# Substitutions in a nanobody against a Kitasatospora DUF6924 protein

The target is a DUF6924 domain-containing protein from Kitasatospora, possibly one domain of it: MVRADFADPAAWRRLCEVMATPTGEGFLPVVVPVDDPAFDGLTVTDLTPRLPPHYSHPLLVVADRSTLADPELPLLAAYLRDPATPTVRVAAAALWSIENNLSIANLDFVDFVRSAGPDGVFRGF

The starting nanobody, numbered sequentially along its chain: QVQLQESGGGSVQAGGSLKLSCAASGRTFVILVFGWFRQAPGQDREFVATIFFSGTALYADSVKGRFTISRDNAKNTGYLQMNSLKPEDTAVYYCAAGFGGRPTLEESYKYWGQGTQVTVSS

This is the structural model for those sequences.
């Protein structure tokens, strides 16, 4: 999860708190927040070449201005295994559902794109 | 790319207090989970406490009510306040940092400190 907007430190901190909210069983989904000011204002296209050489996760997740300006913290999710697939906005609370369903090959990324609400935000099924 | 620097260990009499600190360097990553583990001589390393970035904390039963874990998110630093110390608390205390998983398990932590000795004399 890459920080791409640095205008609101409190919103970024709130996003990290949401990501660090364990399940009722004390399990925390694995998310790596990257807080590097060099990424301010960068897009998915700008960030993709900067991924570590052995980055194997199918998703790039970006916290941009639209993410941090909205109470639902809608993250920008990009599917790295097929760049022609559209990006989707994902409410921060729903990110776990995407990672879980992709990791077990239960759904394709396009299923989340189709399940987004009228505003383009996926909140779950 | 994250380095953990532990401090605050030492010797104390039973009933005394110590505060351990764990400073994470390398501000590119936000540490979502700080954990403390300890290892007494001849024993396996055991879970002591964990704190999430949200402020939620978990404790081993043996330290509940005596130890308090905290963190300063702005400084990327974790703390362990140890009160009412007992000789059984004598161990090397390890700070650990991670991004998720099951916080009572060592495998959930990617980065580890070198350990700091805590000695509680009767």
């Amino acid at each position: 999860m890459v920080r791409a907007d640095f205008a609101d430190p409190a919103a970024w901190r709130r996003l990290c708190e949401v990501m660090a909210t364990p399940t009722g069983e004390g399990f925390l989904p694995v998310v790596v927040p990257v807080d590097d000011p060099a990424f301010d204002g960068l897009t998915v296209t700008d960030l993709t070449p900067r991924l570590p050489p052995h980055y194997s996760h199918p998703l790039l997740v970006v916290a941009d201005r639209s993410t941090l300006a909205d109470p639902e913290l809608p993250l920008l999710a990009a599917y790295l295994r097929d760049p022609a697939t559209p990006t989707v906005r994902v409410a921060a609370a729903a990110l776990w559902s995407i990672e879980n369903n992709l990791s077990i090959a239960n759904l394709d990324f396009v299923d989340f794109v189709r399940s987004a609400g009228p505003d383009g935000v996926f909140r779950g099924f | 790319q994250v380095q953990l620097q532990e401090s605050g260990g030492g010797s104390v009499q039973a009933g005394g207090s110590l505060k351990l600190s764990c400073a994470a360097s390398g501000r590119t990553f936000v540490i979502l989970v700080f954990g403390w583990f300890r290892q007494a001589p001849g024993q396996d390393r055991e879970f002591v406490a964990t704190i999430f970035f949200s402020g939620t904390a978990l404790y081993a039963d043996s330290v509940k009510g005596r130890f308090t874990i905290s963190r300063d998110n702005a400084k990327n630093t974790g703390y362990l306040q140890m009160n009412s110390l007992k000789p059984e608390d004598t161990a090397v205390y390890y700070c650990a940092a991670g991004f998720g998983g099951r916080p009572t398990l060592e495998e959930s932590y990617k980065y580890w400190g070198q350990g700091t000795q805590v000695t509680v004399s009767s």

Every structure and binding outcome here is a prediction from modelled complexes, not a measurement.

## CDR3 and the target's loop

The first mutant is p.Gly101Phe, in CDR3, where the glycine makes a backbone-to-backbone hydrogen bond with target Leu28. It is predicted to bind far worse than the start, which remains the running best. The mutant has no reliable placement on the target. A backbone held this close may leave no room for a ring.

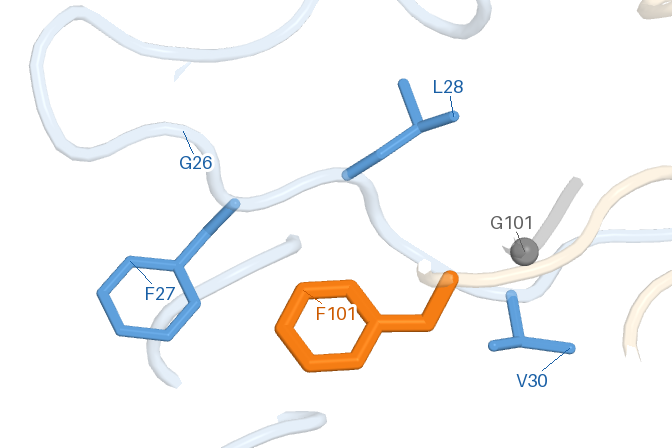
The p.Gly101Phe site beside target Gly26, Phe27, Leu28 and Val30, with the old side chain gray, the new one orange and target residues blue. Here and below, any dashes link polar atoms that lie close in one sampled model; the text goes by what most predictions agree on, which may be fewer bonds.

Nearby, p.Phe99Val replaces a residue that pairs its backbone with target Val31 and rests against Val32 and Pro33. The modelled interaction gets weaker, and the substitution is dropped. The binding geometry becomes uncertain. Valine is hydrophobic too, but probably too short to cover the surface that the ring does.

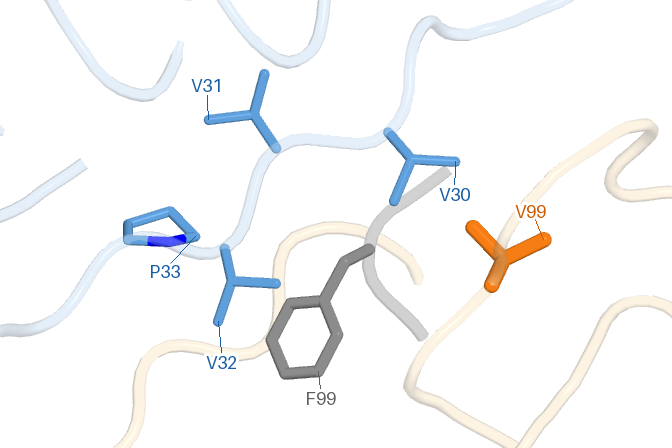
The p.Phe99Val mutant laid onto the earlier design's pose, with target Val30 to Pro33.

## CDR2 on the helix, and its neighboring loops

The double mutant p.Phe29Leu/p.Phe53Thr removes two rings. In CDR1, Phe29 lies against target Val32 and Val34; in CDR2, Phe53 covers Arg13, Cys16 and Glu17 on a target helix. The pair is predicted to destabilize the complex greatly and is discarded. With no dependable pose to inspect, this mutant alone cannot show which substitution matters.

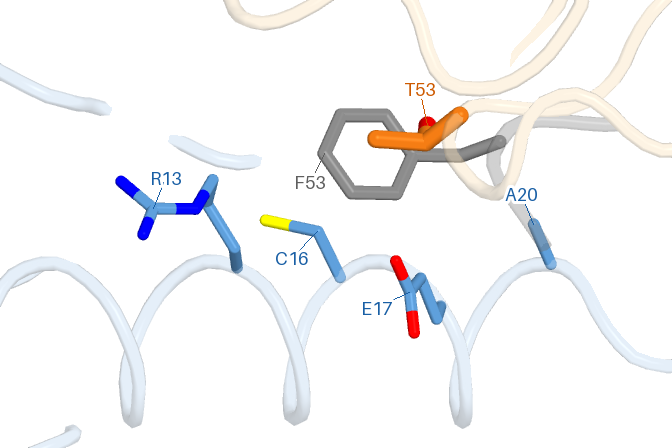
The p.Phe53Thr site with target Arg13, Cys16, Glu17 and Ala20.

In p.Phe53Trp/p.Gly100Phe, the ring on that helix grows, and a CDR3 glycine that only grazes target Leu28, Pro29 and Val30 acquires a ring. Predicted binding is much worse, so the start stays. No convincing complex forms in the model. Crowding at either site is plausible.

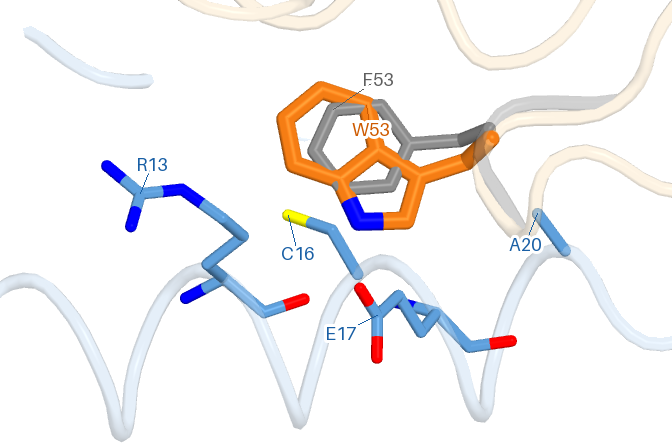
The p.Phe53Trp substitution laid onto the earlier design's pose, with target Arg13, Cys16, Glu17 and Ala20.

Next, p.Thr28Tyr/p.Phe53Asp pairs a charge at the helix with a substitution in CDR1, where Thr28 bonds backbone to backbone with target Asp35 and leans on Asp36. The modelled interaction gets far weaker, and neither is kept. The binder's position is again unresolved. Aspartate might attract target Arg13, but it would also sit near Glu17 and give up the ring's nonpolar surface; the tyrosine could be at fault as well.

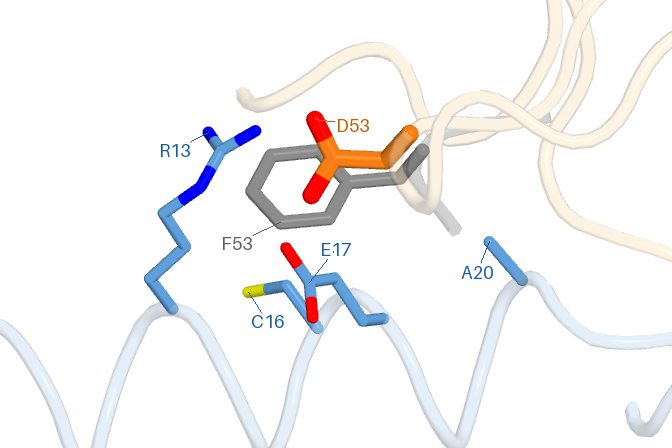
The p.Phe53Asp site with target Arg13, Cys16, Glu17 and Ala20.

One residue along CDR2, p.Ser54Val replaces a serine that hydrogen-bonds to the backbone of target Ala20. This mutant is predicted to bind far worse and is set aside. It yields no trustworthy pose. Valine lacks the hydroxyl and adds a branch, probably a poor match for a polar backbone group at the helix end.

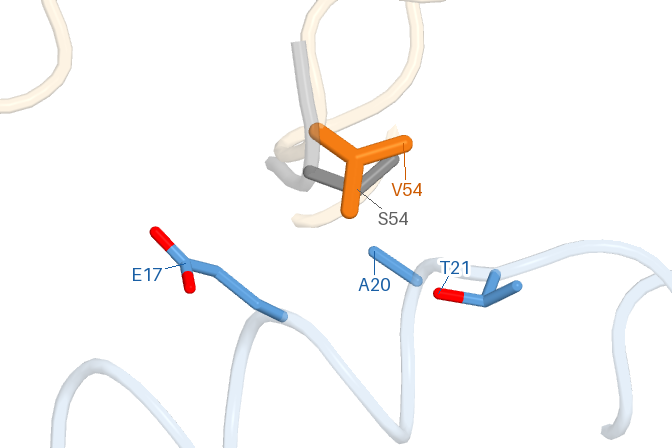
The p.Ser54Val site with target Glu17, Ala20 and Thr21.

## Backbone pairing and packing across the CDRs

On its own, p.Phe29Leu exchanges the CDR1 ring on target Val32 and Val34 for a smaller aliphatic group. It is predicted to stabilize the complex and becomes the running best. Leucine only brushes target Val32, Pro33 and Val34, and binder Val30 loses its contact with target Cys16, so the contacts do not explain the gain. The result does point to p.Phe53Thr as the likely problem in the earlier double mutant.

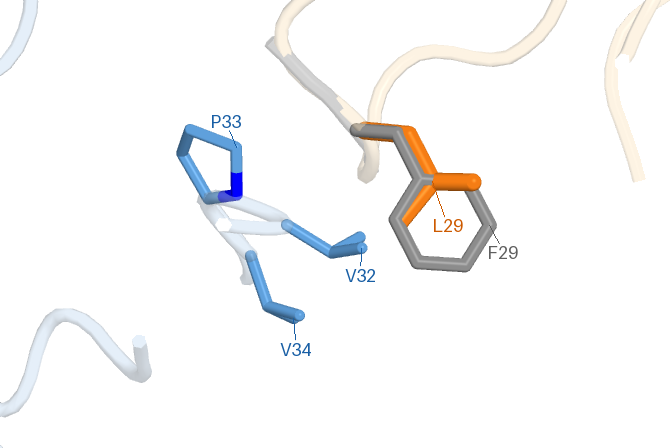
The p.Phe29Leu site with target Val32, Pro33 and Val34.

On this Leu29 background, p.Gly101Ser puts a small polar side chain on the residue whose backbone bonds to target Leu28. The modelled interaction gets much weaker, and glycine stays. The mutant cannot be placed with confidence. Since serine is so small, the site may be extremely tight, or may need backbone angles that only glycine adopts easily.

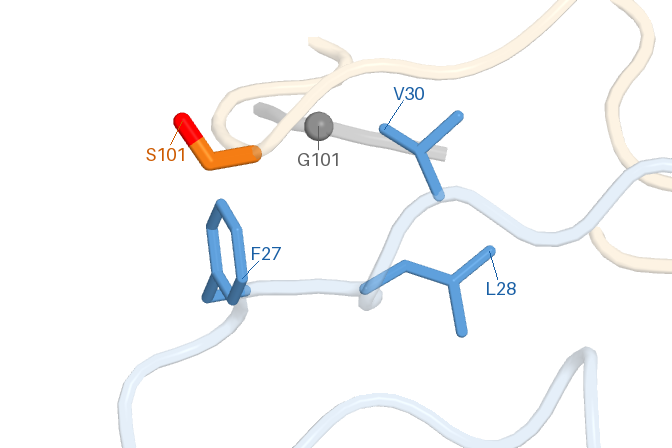
The p.Gly101Ser mutant laid onto the earlier design's pose, with target Phe27, Leu28 and Val30.

With p.Ser54Tyr, the hydroxyl moves to the end of a ring. In the running best, the serine touches target Glu17 as well as bonding to the Ala20 backbone. A large destabilization is predicted, and the mutant is dropped. No clear binding mode emerges. Like valine, tyrosine probably cannot reproduce a hydrogen bond made at such short reach.

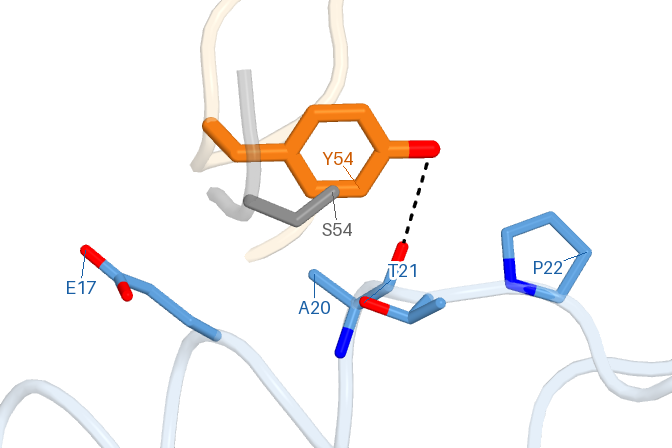
The p.Ser54Tyr site with target Glu17, Ala20, Thr21 and Pro22.

The substitution p.Phe99Leu puts leucine in place of the CDR3 residue that pairs with target Val31 and covers Val32 and Pro33. It is predicted to bind worse, leaving the running best unchanged. Leu99 gives up those contacts for target Leu28, and the binder shifts. Its Val2 and Leu29 now rest on target Val32, and its Thr28 on Asp35. Meanwhile, binder Phe52 leaves target Leu28, and the hydrogen bonds from binder Ser54 and Gly101 disappear. Taken with the valine result, this suggests that the ring helps hold the whole interface in register.

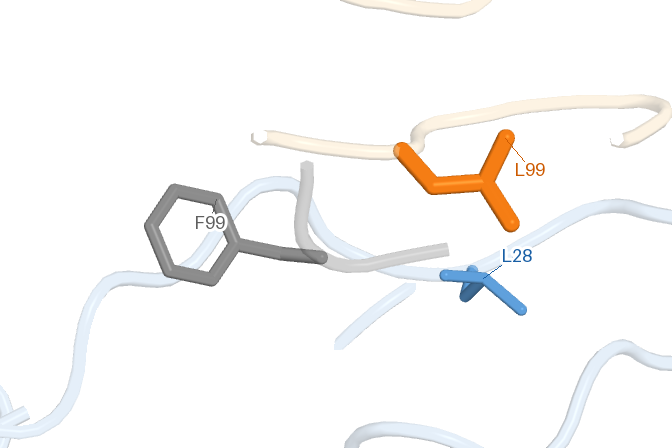
The p.Phe99Leu site with target Leu28, the old binder laid onto the new pose.

Back in CDR1, p.Leu29Tyr puts a ring where leucine skims target Val32, Pro33 and Val34. The modelled interaction gets weaker, so leucine is retained. Tyrosine sits against target Val32 and Val34, and binder Val30 regains target Cys16, much as in the starting design. Both aromatics thus make fuller contact than leucine yet fare worse, perhaps because a ring strains the loop.

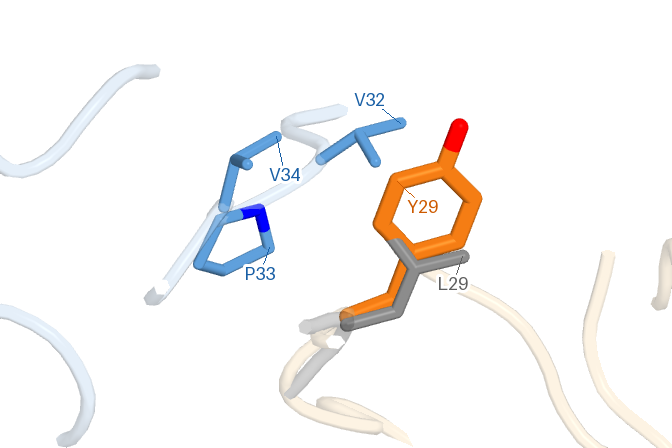
The p.Leu29Tyr site with target Val32, Pro33 and Val34.

The mutant p.Thr28Arg/p.Leu29Arg places positive charges at the threonine that meets target Asp35 and Asp36 and at the leucine beside the target's valines. It is predicted to bind far worse and is not kept. There is no credible pose. Arginine could suit the aspartates in principle, but a charge beside valines, or the bulk of two long side chains, may outweigh that.

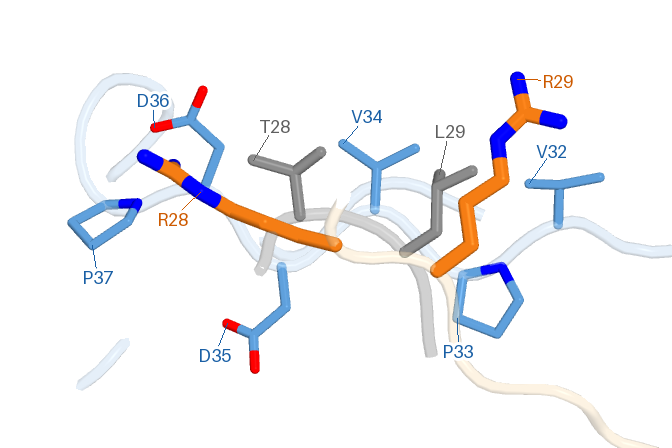
The p.Thr28Arg/p.Leu29Arg sites with target Val32 to Pro37.

## Small residues and the rim of the interface

In CDR3, p.Gly101Ile adds a branched hydrophobic group at the backbone bond to target Leu28. The predicted complex is greatly destabilized, and the running best stands. Its geometry is left undetermined. Aromatic, polar and aliphatic replacements have all fared alike, suggesting that the difficulty is having a side chain here at all.

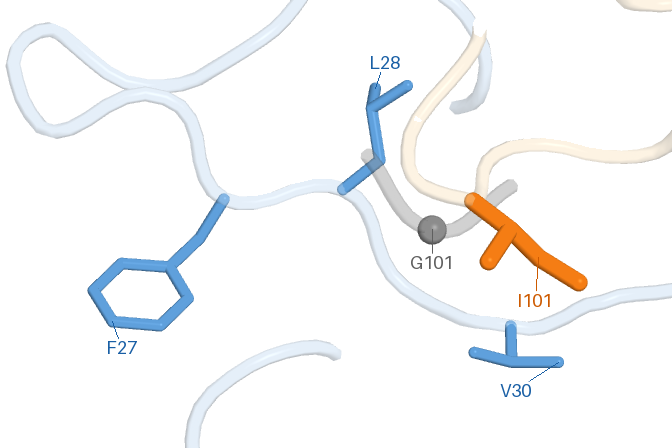
The p.Gly101Ile site with target Phe27, Leu28 and Val30.

The pair p.Thr28Ser/p.Ser54Ala trims a methyl from the residue on target Asp35 and Asp36, and the hydroxyl from the residue on Glu17 and Ala20. Predicted binding gets worse, and both are discarded. Ser28 keeps the threonine's contacts and adds a hydrogen bond to target Asp36. Ala54 still touches target Glu17 but loses the bond to Ala20. That loss is the likelier cause, given the other substitutions at 54, though the two effects are not separated.

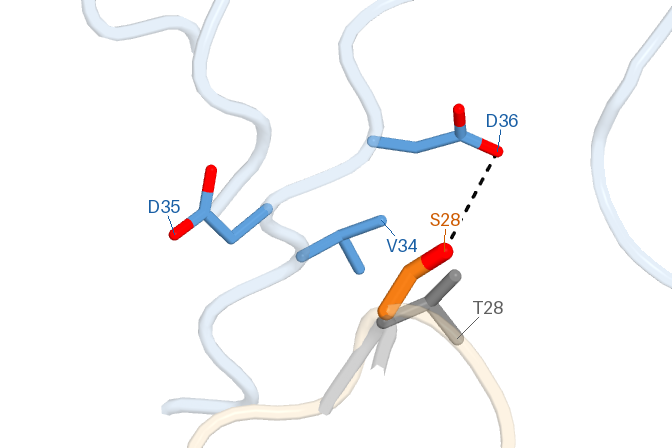
The p.Thr28Ser site with target Val34, Asp35 and Asp36.

With p.Gly100Asp, a carboxylate replaces the glycine that passes lightly over target Leu28, Pro29 and Val30. The modelled interaction gets far weaker, so glycine remains. The binder finds no well-defined position. A charge is costly to bury against nonpolar residues, and a need for space or flexibility would also fit the earlier mutant containing Phe100.

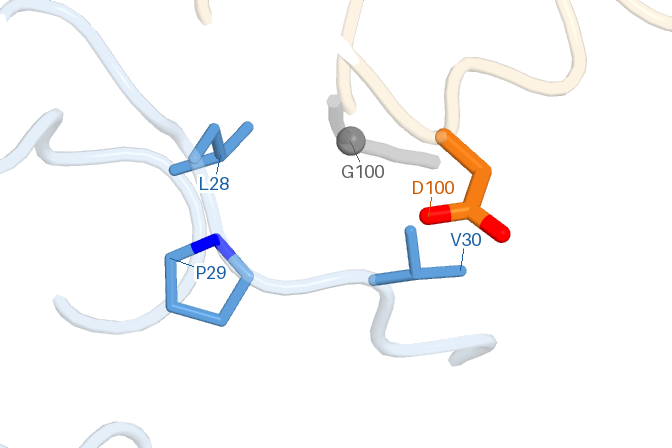
The p.Gly100Asp mutant laid onto the earlier design's pose, with target Leu28, Pro29 and Val30.

Further along CDR3, p.Arg102Tyr replaces an arginine that makes only glancing contact with target Phe27. The mutant is predicted to bind better and takes over as the running best. Tyrosine lies against target Gly26 and Phe27. Its flat ring probably suits the exposed glycine backbone and neighboring aromatic better than a flexible, charged chain does.

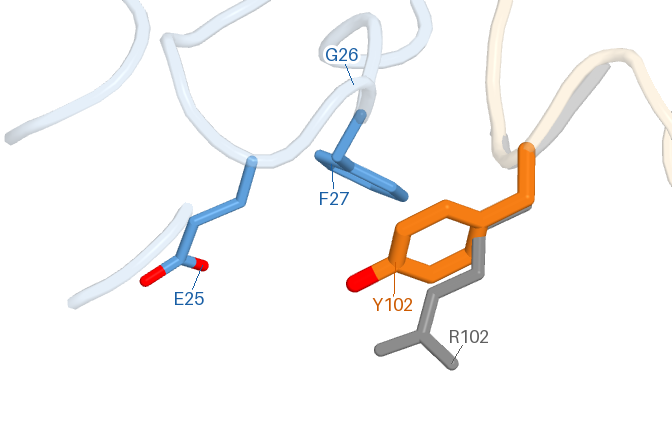
The p.Arg102Tyr site with target Glu25, Gly26 and Phe27.

Added to Leu29 and Tyr102, p.Phe34Met/p.Thr56Ile changes a CDR1 and a CDR2 residue, neither in persistent contact with the target. The modelled interaction gets stronger, and both enter the running best. Ile56 now reaches target Pro22, while Met34 stays out of contact. The new hydrophobic contact is a plausible cause, but methionine could help by altering the nanobody's internal packing, so neither gets sole credit.

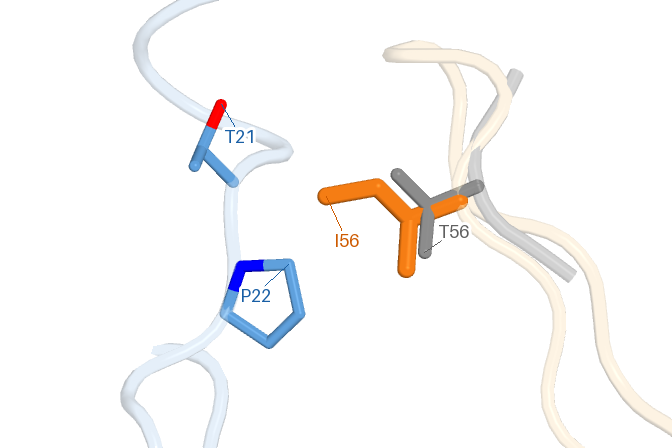
The p.Thr56Ile site with target Thr21 and Pro22.

On this updated background, p.Gly101Ser again alters the residue bonded to the backbone of target Leu28. It is predicted to bind much worse and is dropped. The pose is once more unreliable, so the added contacts elsewhere apparently do not relax the need for glycine.

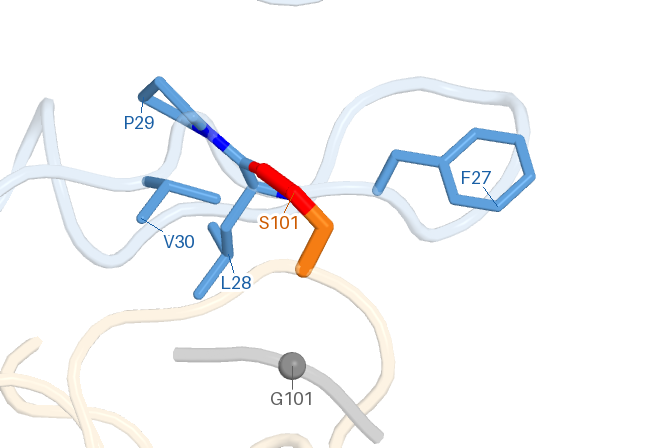
The p.Gly101Ser site with target Phe27, Leu28, Pro29 and Val30.

## The interface as a whole

The overall best carries p.Phe29Leu/p.Phe34Met/p.Thr56Ile/p.Arg102Tyr. It is predicted to bind far better than the start, with a confidently modelled interface.

Its sequence is: QVQLQESGGGSVQAGGSLKLSCAASGRTLVILVMGWFRQAPGQDREFVATIFFSGIALYADSVKGRFTISRDNAKNTGYLQMNSLKPEDTAVYYCAAGFGGYPTLEESYKYWGQGTQVTVSS

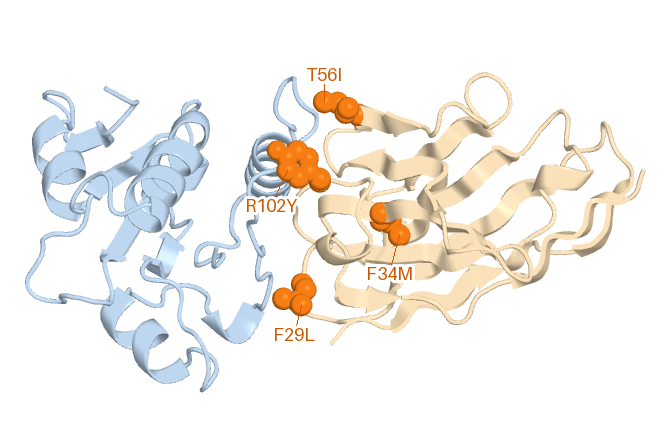
The whole final complex, with the target pale blue, the binder pale orange and the side chains that differ from the start as orange spheres.

The predictions favor a binder that pairs its backbone with the target's extended loop: binder Thr28 with target Asp35, Val30 with Pro33, Phe99 with Val31, and Gly101 with Leu28. They favor keeping the ring at binder position 99 and the glycines at 100 and 101.

At the target's helix, they favor Phe53 over Arg13, Cys16 and Glu17, although it was only replaced in double mutants, and the short hydroxyl of Ser54 at the Ala20 backbone. Three hydrophobic binder residues that were never varied bridge helix and loop: Val30 on target Trp12, Cys16 and Pro33; Leu32 on Met19, Ala20, Val31 and Pro33; and Phe52 on Ala20, Pro22 and Leu28.

The predicted gains lie at the margins: an aromatic at binder position 102 against target Phe27, isoleucine at 56 against target Pro22 together with Met34, and leucine at 29 despite its scant contact. The predictions argue against any side chain at 101, a smaller aliphatic at 99, losing the serine at 54, a charge at 100, and paired arginines at 28 and 29.